# A minibinder against a Leptospira response regulator receiver domain

The target is a response regulator receiver domain protein from Leptospira.

Target sequence: MIPNPVRAVIIDDSLLVRNIISDQIQKDSKIHVVATGKTGMDCIDLAQKMNPDVIILDVEMPVMDGLTALHELQKKKLGIPVIMLSVLTQNGAEATFKALEYGAIDFVPKPSSVFQFDPEEIGNILKSKILAYFESKIQIPSQNLLKRPRLIQRFRLDRI

Starting binder: MTKEEREKEFRRKLLGPLRERFRKRMREVKEAGLEGKLEAVALEDLQELVEEYRAALAEFRASQ

Modelled complex:
């Protein structure tokens, strides 16, 4: 069953980012932000206390960073899907690959400059990824789903 | 091996080559003198690599 609403926790050390994302993803009432935090320790604590359906997790934070928090969540086997907020630098991309290795389900780019921050765009991307994740978990017996389109053209990695 | 352990190993095997392709692309952009385009290229390439990763992982999970 798709949660209604989807209960989300947002972890980012920027008050501006926490407020923007909270405001944007709640606009259509399909997602509810049940808590926010600003450190990796908050992430672990809120994951256990709030039992959210999804965590939106920034990488760079004081006290405990997002990768460490994600790794701890995996050790605890809480089973909560995590979407990373990643800046578009080479270091941010490296962190994204590591997060996927630790079991994160996806990422959303965070602009490297505040002047490039588009609240509505980031909110829409996040809503889409969260809802698509829960829609993909609703399985009808495979014979009823045999007609899904092939994605072969999307598997190419030869664009370099 | 448990299902969890098999999946973790599959993720590592899949992500290693994808990360190296990303790194190679970033080096090529830098060597071409196109540092001003690094963020745009990184976004486009990372999104595609992550989509390939997610599709392969979904197929792996369906086979278990």
């Amino acid at each position: 069953m798709i949660p209604n609403p989807v209960r989300a926790v947002i972890i980012d050390d920027s008050l501006l980012v926490r407020n923007i994302i909270s405001d944007q993803i709640q606009k259509d009432s399909k997602i509810h932000v049940v808590a926010t935090g600003k450190t990796g320790m908050d992430c672990i604590d809120l994951a256990q206390k709030m039992n959210p359906d999804v965590i939106i997790l920034d990488v760079e934070m004081p006290v405990m960073d997002g990768l460490t928090a994600l790794h701890e969540l995996q050790k605890k086997k809480l089973g909560i899907p995590v979407i990373m907020l990643s800046v578009l630098t080479q270091n941010g991309a490296e962190a994204t690959f590591k997060a996927l290795e630790y079991g994160a389900i996806d990422f959303v780019p965070k602009p490297s400059s505040v002047f490039q921050f588009d609240p509505e765009e980031i909110g829409n991307i996040l809503k889409s990824k969260i809802l698509a994740y829960f829609e993909s978990k609703i399985q009808i017996p495979s014979q009823n789903l045999l007609k899904r389109p092939r994605l072969i053209q999307r598997f190419r990695l030869d664009r370099i | 091996m448990t299902k969890e352990e098999r999946e973790k190993e599959f993720r590592r095997k899949l992500l290693g080559p994808l990360r190296e392709r990303f790194r190679k692309r970033m080096r090529e952009v830098k060597e071409a003198g196109l540092e001003g385009k690094l963020e745009a290229v990184a976004l486009e390439d990372l999104q595609e690599l992550v989509e390939e990763y997610r599709a392969a992982l979904a197929e792996f999970r369906a086979s278990q």

Every structure and binding outcome described here is a computed prediction, and none has been measured.

## Central and outlying positions on the two helices

The first round makes the mutation E28→W in helix 1 of the binder, where the glutamate has no lasting contact with the target. Predicted affinity decreases relative to the starting design, which serves as the baseline until a mutation improves on it. The tryptophan finds no partner either, and the binder shifts on the target. No direct contact explains the loss.

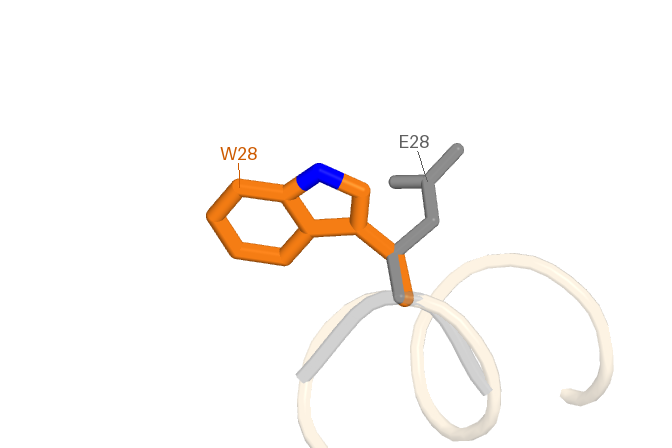
E28→W, with the old binder overlaid on the new pose, the old side chain gray and the new one orange; target residues, blue in close-ups, are too distant to appear. Throughout, dashed lines are the polar contacts of just the one model drawn; the text goes by what most predictions agree on, which may be fewer bonds.

V50→G removes a helix 2 side chain that rests against the target's L100 and F107. The mutation is predicted to impair binding severely, and the binder can no longer be placed reliably. Glycine probably both empties a hydrophobic contact and loosens the helix.

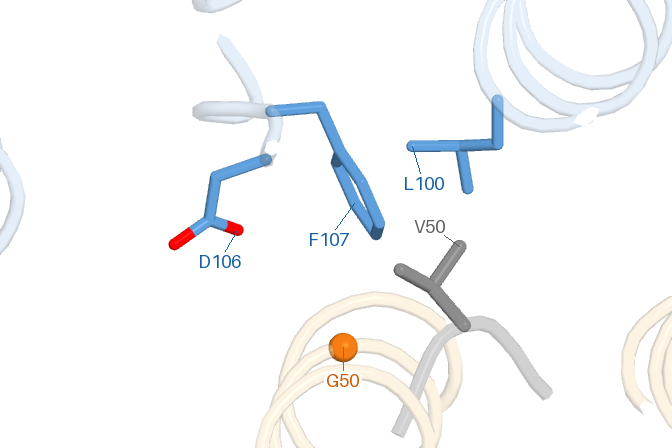
V50→G beside target residues L100, D106 and F107.

In helix 1, R21→L replaces an arginine with no consistent target partner. Affinity is expected to fall sharply. The leucine only grazes the target's L151, while the binder moves so that its E52 meets target P149 and its V50 leaves target L100. That lost packing may outweigh the new contacts.

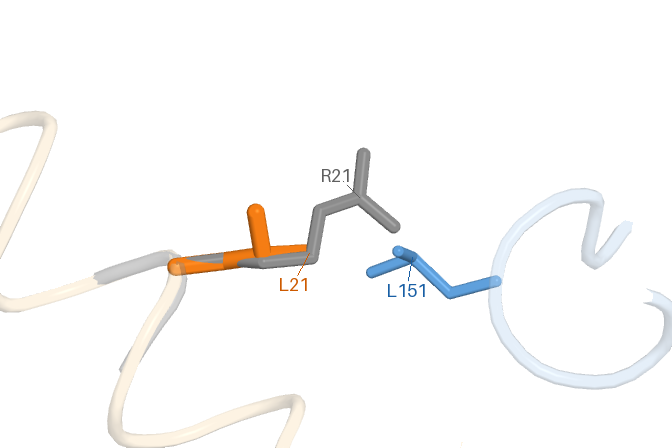
R21→L near target L151, with the old binder overlaid on the new pose.

E39→F alters a helix 2 glutamate that lies against target L88 and hydrogen-bonds to target S112. The change is predicted to be strongly deleterious. Phenylalanine keeps the L88 contact in a shifted pose, but the hydrogen bond is gone, suggesting that a bulky nonpolar ring suits these target loops less well than a polar group.

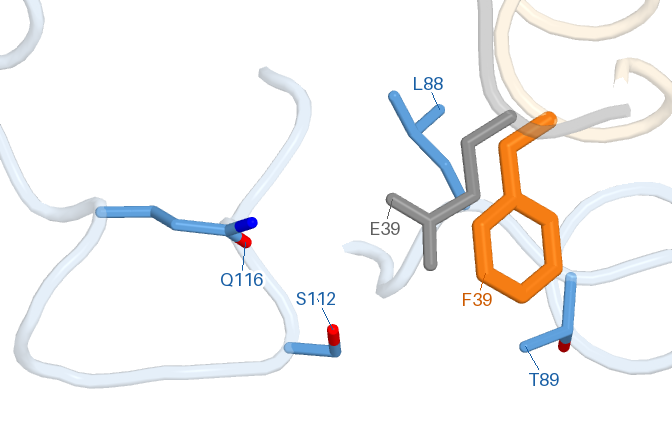
E39→F with target residues L88, T89, S112 and Q116.

E28→Q returns to the unpartnered glutamate of helix 1. Predicted affinity is essentially unchanged, and the baseline keeps E28. The pose shifts, and glutamine likewise makes no lasting contact. Since the charge seems dispensable, the earlier penalty may reflect tryptophan's bulk or hydrophobicity.

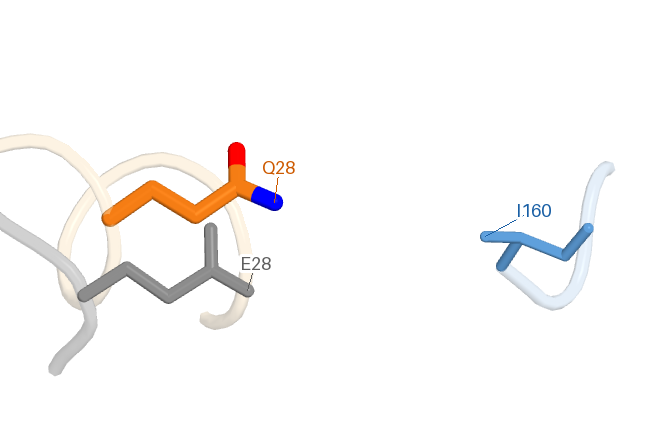
E28→Q and the target's I160.

Near the end of helix 2, E59→A shortens another glutamate that does not engage the target. The mutation is predicted to be neutral and is not retained. Although the binder moves, alanine also stays unengaged, as befits a position outside the interface.

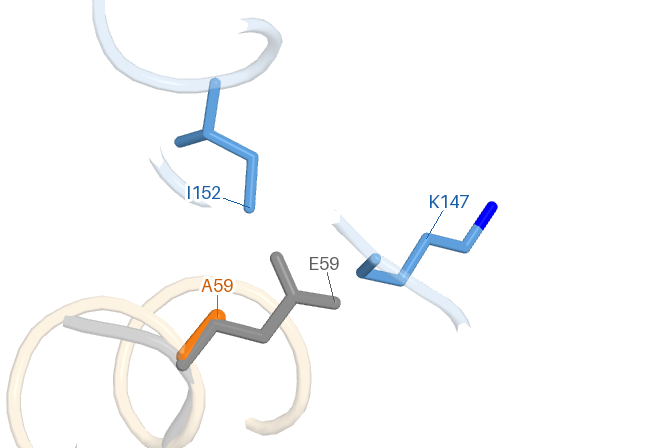
E59→A with target K147 and I152, the old binder superimposed on the new pose.

E52→T, in the same helix, also replaces a residue without a regular partner. It is expected to reduce affinity. The threonine and the binder's L18 both gain contact with target F155, but the binder's V50 parts from target L100, as it does with R21→L. That separation, or threonine's low helix propensity, may account for the cost.

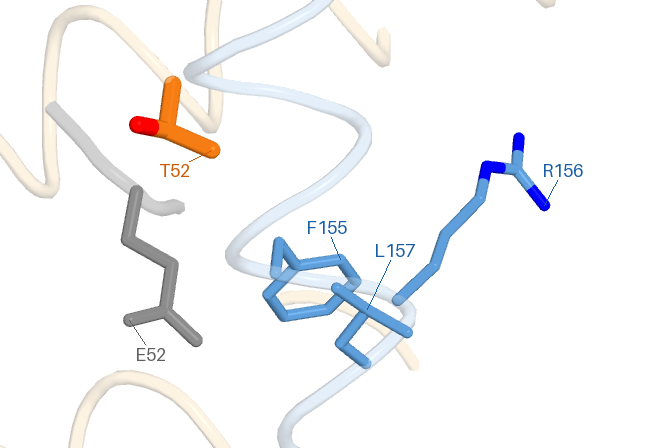
E52→T alongside target residues F155, R156 and L157.

## Contacts along the target from E94 to F107

Q47→L puts a hydrocarbon in place of a helix 2 amide that leans on target F107. Predicted affinity decreases. Leucine still meets the ring, though the binder sits differently. Added hydrophobicity is evidently not enough here, and the contacts give no clear reason for the decline.

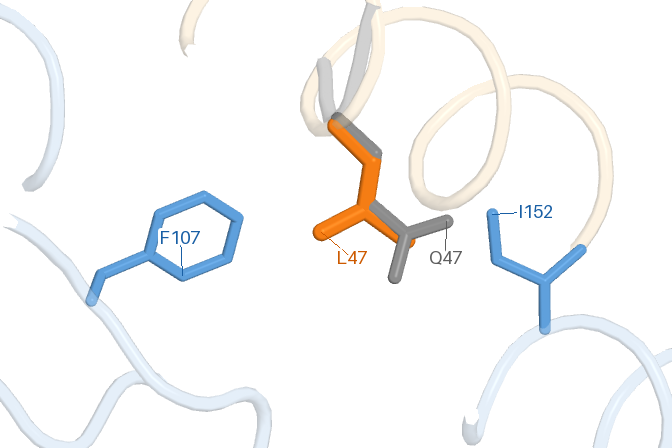
Q47→L with target F107 and I152, the old binder overlaid on the new pose.

The next round makes L15→T, where helix 1 presses against the target's L100 and E101. This is predicted to impair binding. Threonine retains both neighbors, and a shift brings binder R11 against target G103 and binder L49 against target F97. The smaller, more polar side chain probably covers L100 less well and may weaken the helix.

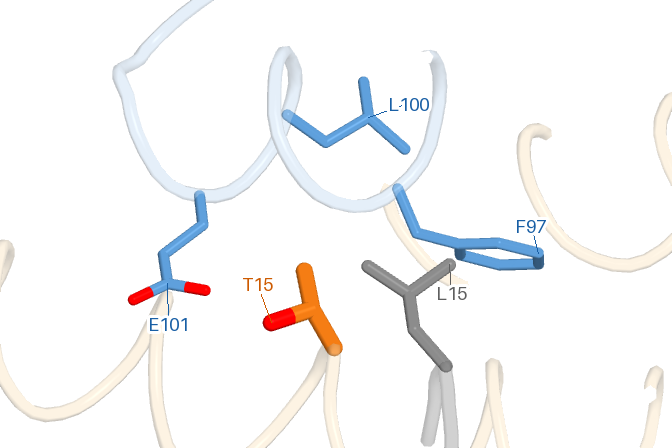
L15→T facing target residues F97, L100 and E101.

One helical turn away, R11→L replaces an arginine that hydrogen-bonds to the backbone of target E101. A large loss of affinity is predicted, with no dependable bound arrangement. Leucine's side chain cannot donate a hydrogen bond, so the mutation may remove an anchor for helix 1.

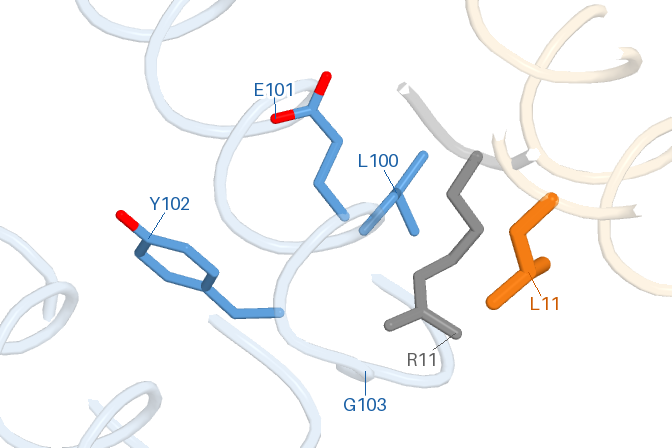
R11→L with target residues L100, E101, Y102 and G103.

R23→H changes the helix 1 arginine that forms a salt bridge with target E94. The mutation is predicted to be deleterious. Histidine hydrogen-bonds to E94 instead, the pose shifts, and the binder's V50 again loses target L100. A shorter, mostly uncharged side chain appears to be an incomplete substitute for arginine in this pairing.

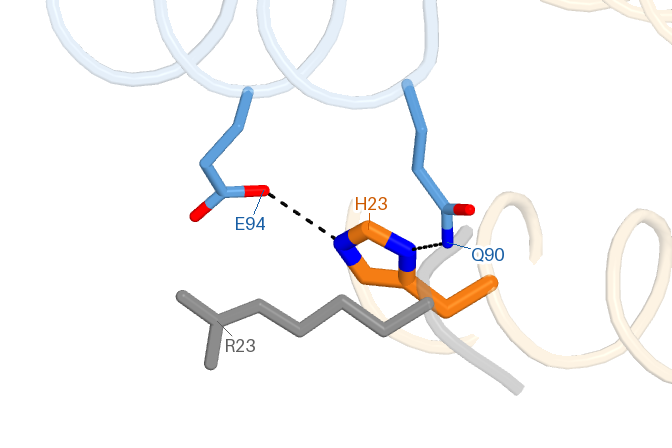
R23→H near the target's Q90 and E94.

R54→V affects a helix 2 arginine that lies against target D106, forms a salt bridge with it and hydrogen-bonds to the backbone of target I105. Predicted affinity decreases. Valine only brushes those two residues, presumably because it has neither the reach nor the charge to engage them.

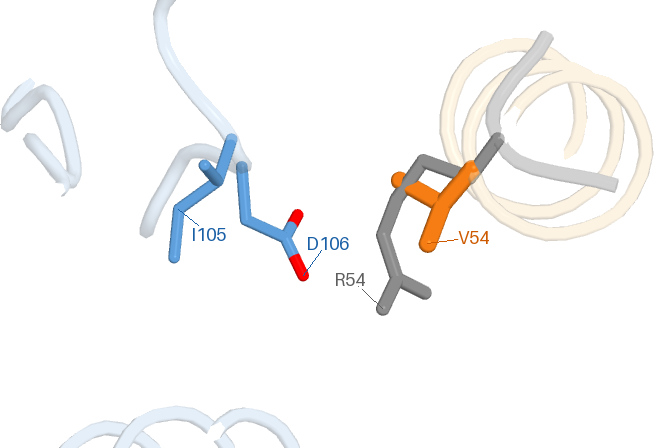
R54→V beside target I105 and D106.

R11→E reverses the charge of the binder residue bonded to the target's E101 backbone. It is expected to reduce affinity greatly, and no reliable pose emerges. Glutamate may be repelled by E101, but uncharged leucine also fares very badly, so the likelier common cause is loss of the arginine and its hydrogen bond.

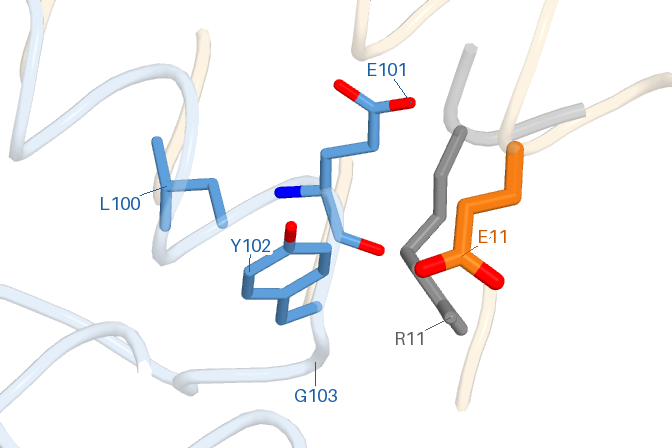
R11→E, with the variant placed on the earlier design's pose beside target residues L100 through G103.

## Helix 2 and its charged and aromatic neighbors

With the starting design still the baseline, R54→K revisits the arginine that engages target D106 and the I105 backbone. The mutation is predicted to improve binding, and this variant becomes the baseline. Lysine preserves the packing and salt bridge with D106, although it gives up the backbone bond and lies near the target's positively charged K129. Set beside valine, it suggests that pairing with D106 matters more than bonding to I105. The contacts do not show why lysine surpasses arginine.

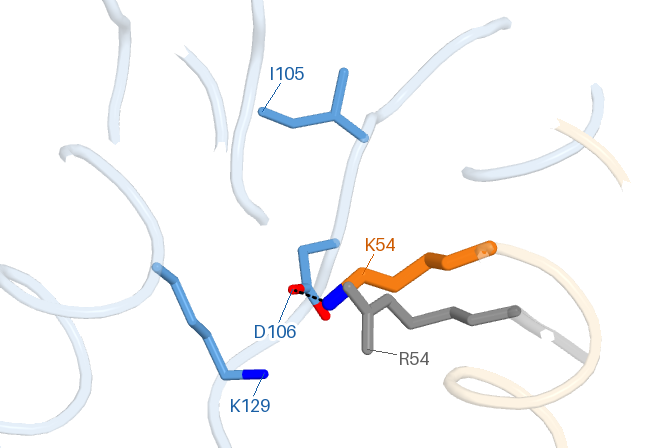
R54→K with target residues I105, D106 and K129.

E44→A trims a glutamate that pairs with target R159 in the starting design but only skims target R156 in the current baseline. No appreciable change in affinity is expected, so E44 stays. Alanine has no lasting contact in the shifted pose, and there was probably little interaction to lose.

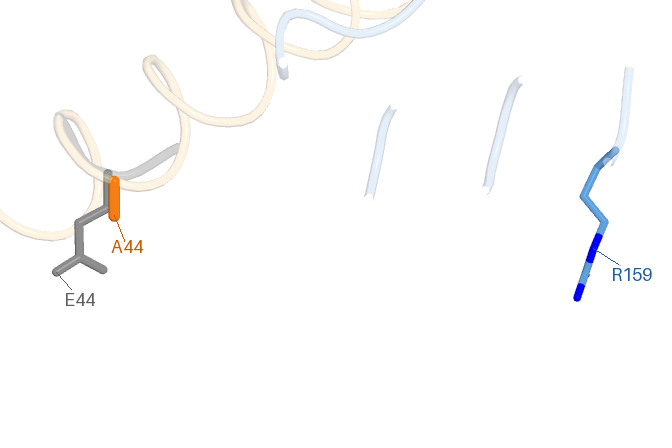
E44→A and the target's R159.

Q47→I places a different hydrophobic residue at the glutamine that touches target F107. It is predicted to be neutral and is not carried forward. The binder moves, leaving isoleucine in only glancing contact with the ring. Leucine and isoleucine are judged against different baselines, but neither suggests a reward for making this position nonpolar.

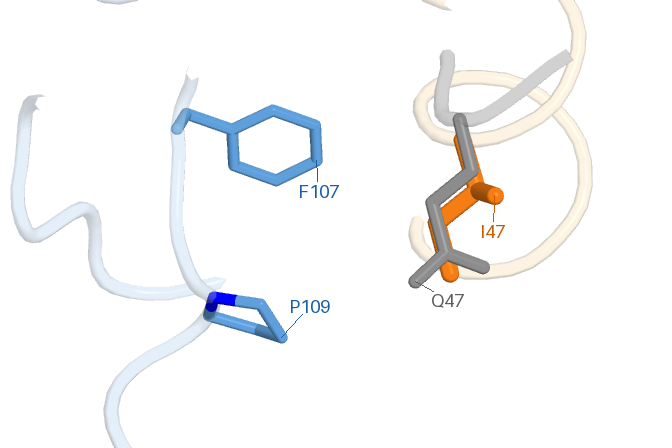
Q47→I near target F107 and P109.

L49→D introduces a negative charge where leucine lightly touches target F97. Predicted affinity increases, and D49 joins K54 in the baseline. The aspartate sits more fully against F97. A carboxylate is an unusual partner for phenylalanine, so this contact is at best a partial explanation. The position may be exposed enough for a short side chain to meet the ring while its charge stays in water.

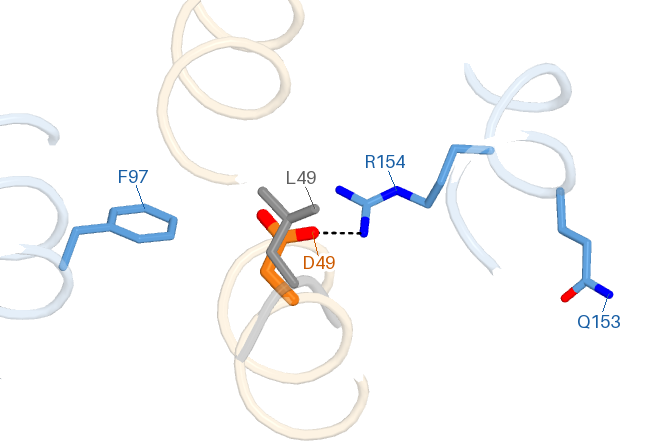
L49→D with target residues F97, Q153 and R154.

## Polar contacts at the tips of helix 1

K30→R exchanges a lysine that hydrogen-bonds to target Q90 for arginine. Predicted binding stays about the same, and the baseline keeps lysine. Arginine also bonds to Q90, suggesting that either long donor serves.

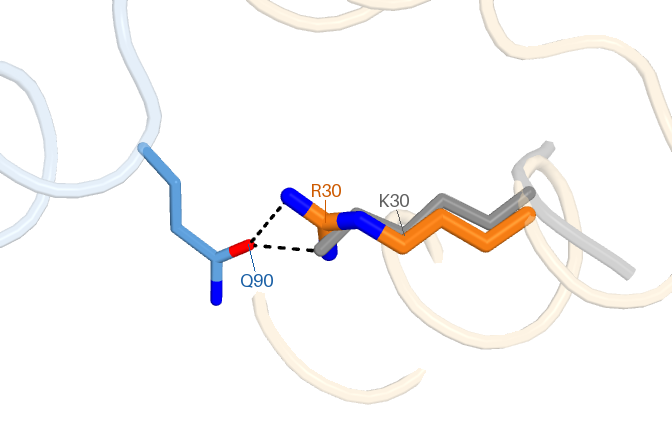
K30→R beside the target's Q90.

E4→D shortens a glutamate that lies along target K77 and forms a salt bridge with it. The effect is predicted to be neutral, and the mutation is not adopted. Aspartate loses the contact, and a salt bridge between binder E51 and target K129 also disappears. Both ion pairs may contribute little, as is common when water competes for charged groups.

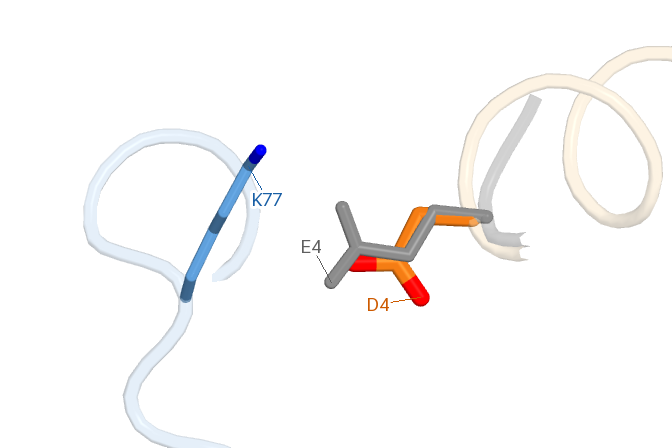
E4→D beside the target's K77.

## The interface as a whole

The best design carries R54→K and L49→D, and is predicted to bind far better than the starting binder.

Final sequence: MTKEEREKEFRRKLLGPLRERFRKRMREVKEAGLEGKLEAVALEDLQEDVEEYKAALAEFRASQ

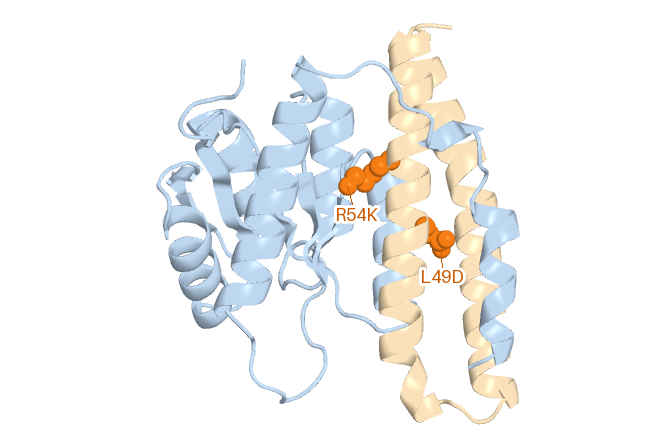
The final complex, with the target pale blue, the binder pale orange and the side chains changed by L49→D and R54→K as orange spheres.

The predictions favor a binder that covers the target's A93, F97, L100 and F107 with nonpolar side chains. On the binder, valine is strongly preferred to glycine at position 50, and leucine is preferred to threonine at 15. Binder F22, L46 and Y53 share this surface, though no round tests them. All three mutations that separate binder V50 from target L100 in a modelled pose lower predicted affinity, even when they add contacts elsewhere.

Around that patch, the favored binder residues are arginine at 11 for the target's E101 backbone, arginine at 23 for target E94, lysine at 54 for target D106 and aspartate at 49 beside target F97. Binder positions 4, 30, 44 and 59 tolerate the substitutions tried, while hydrophobic replacements at 47 bring no predicted gain. The predictions argue against tryptophan at 28, threonine at 52, histidine at 23 and valine at 54, and most strongly against leucine at 21, phenylalanine at 39, or giving up the side chain of R11 or V50.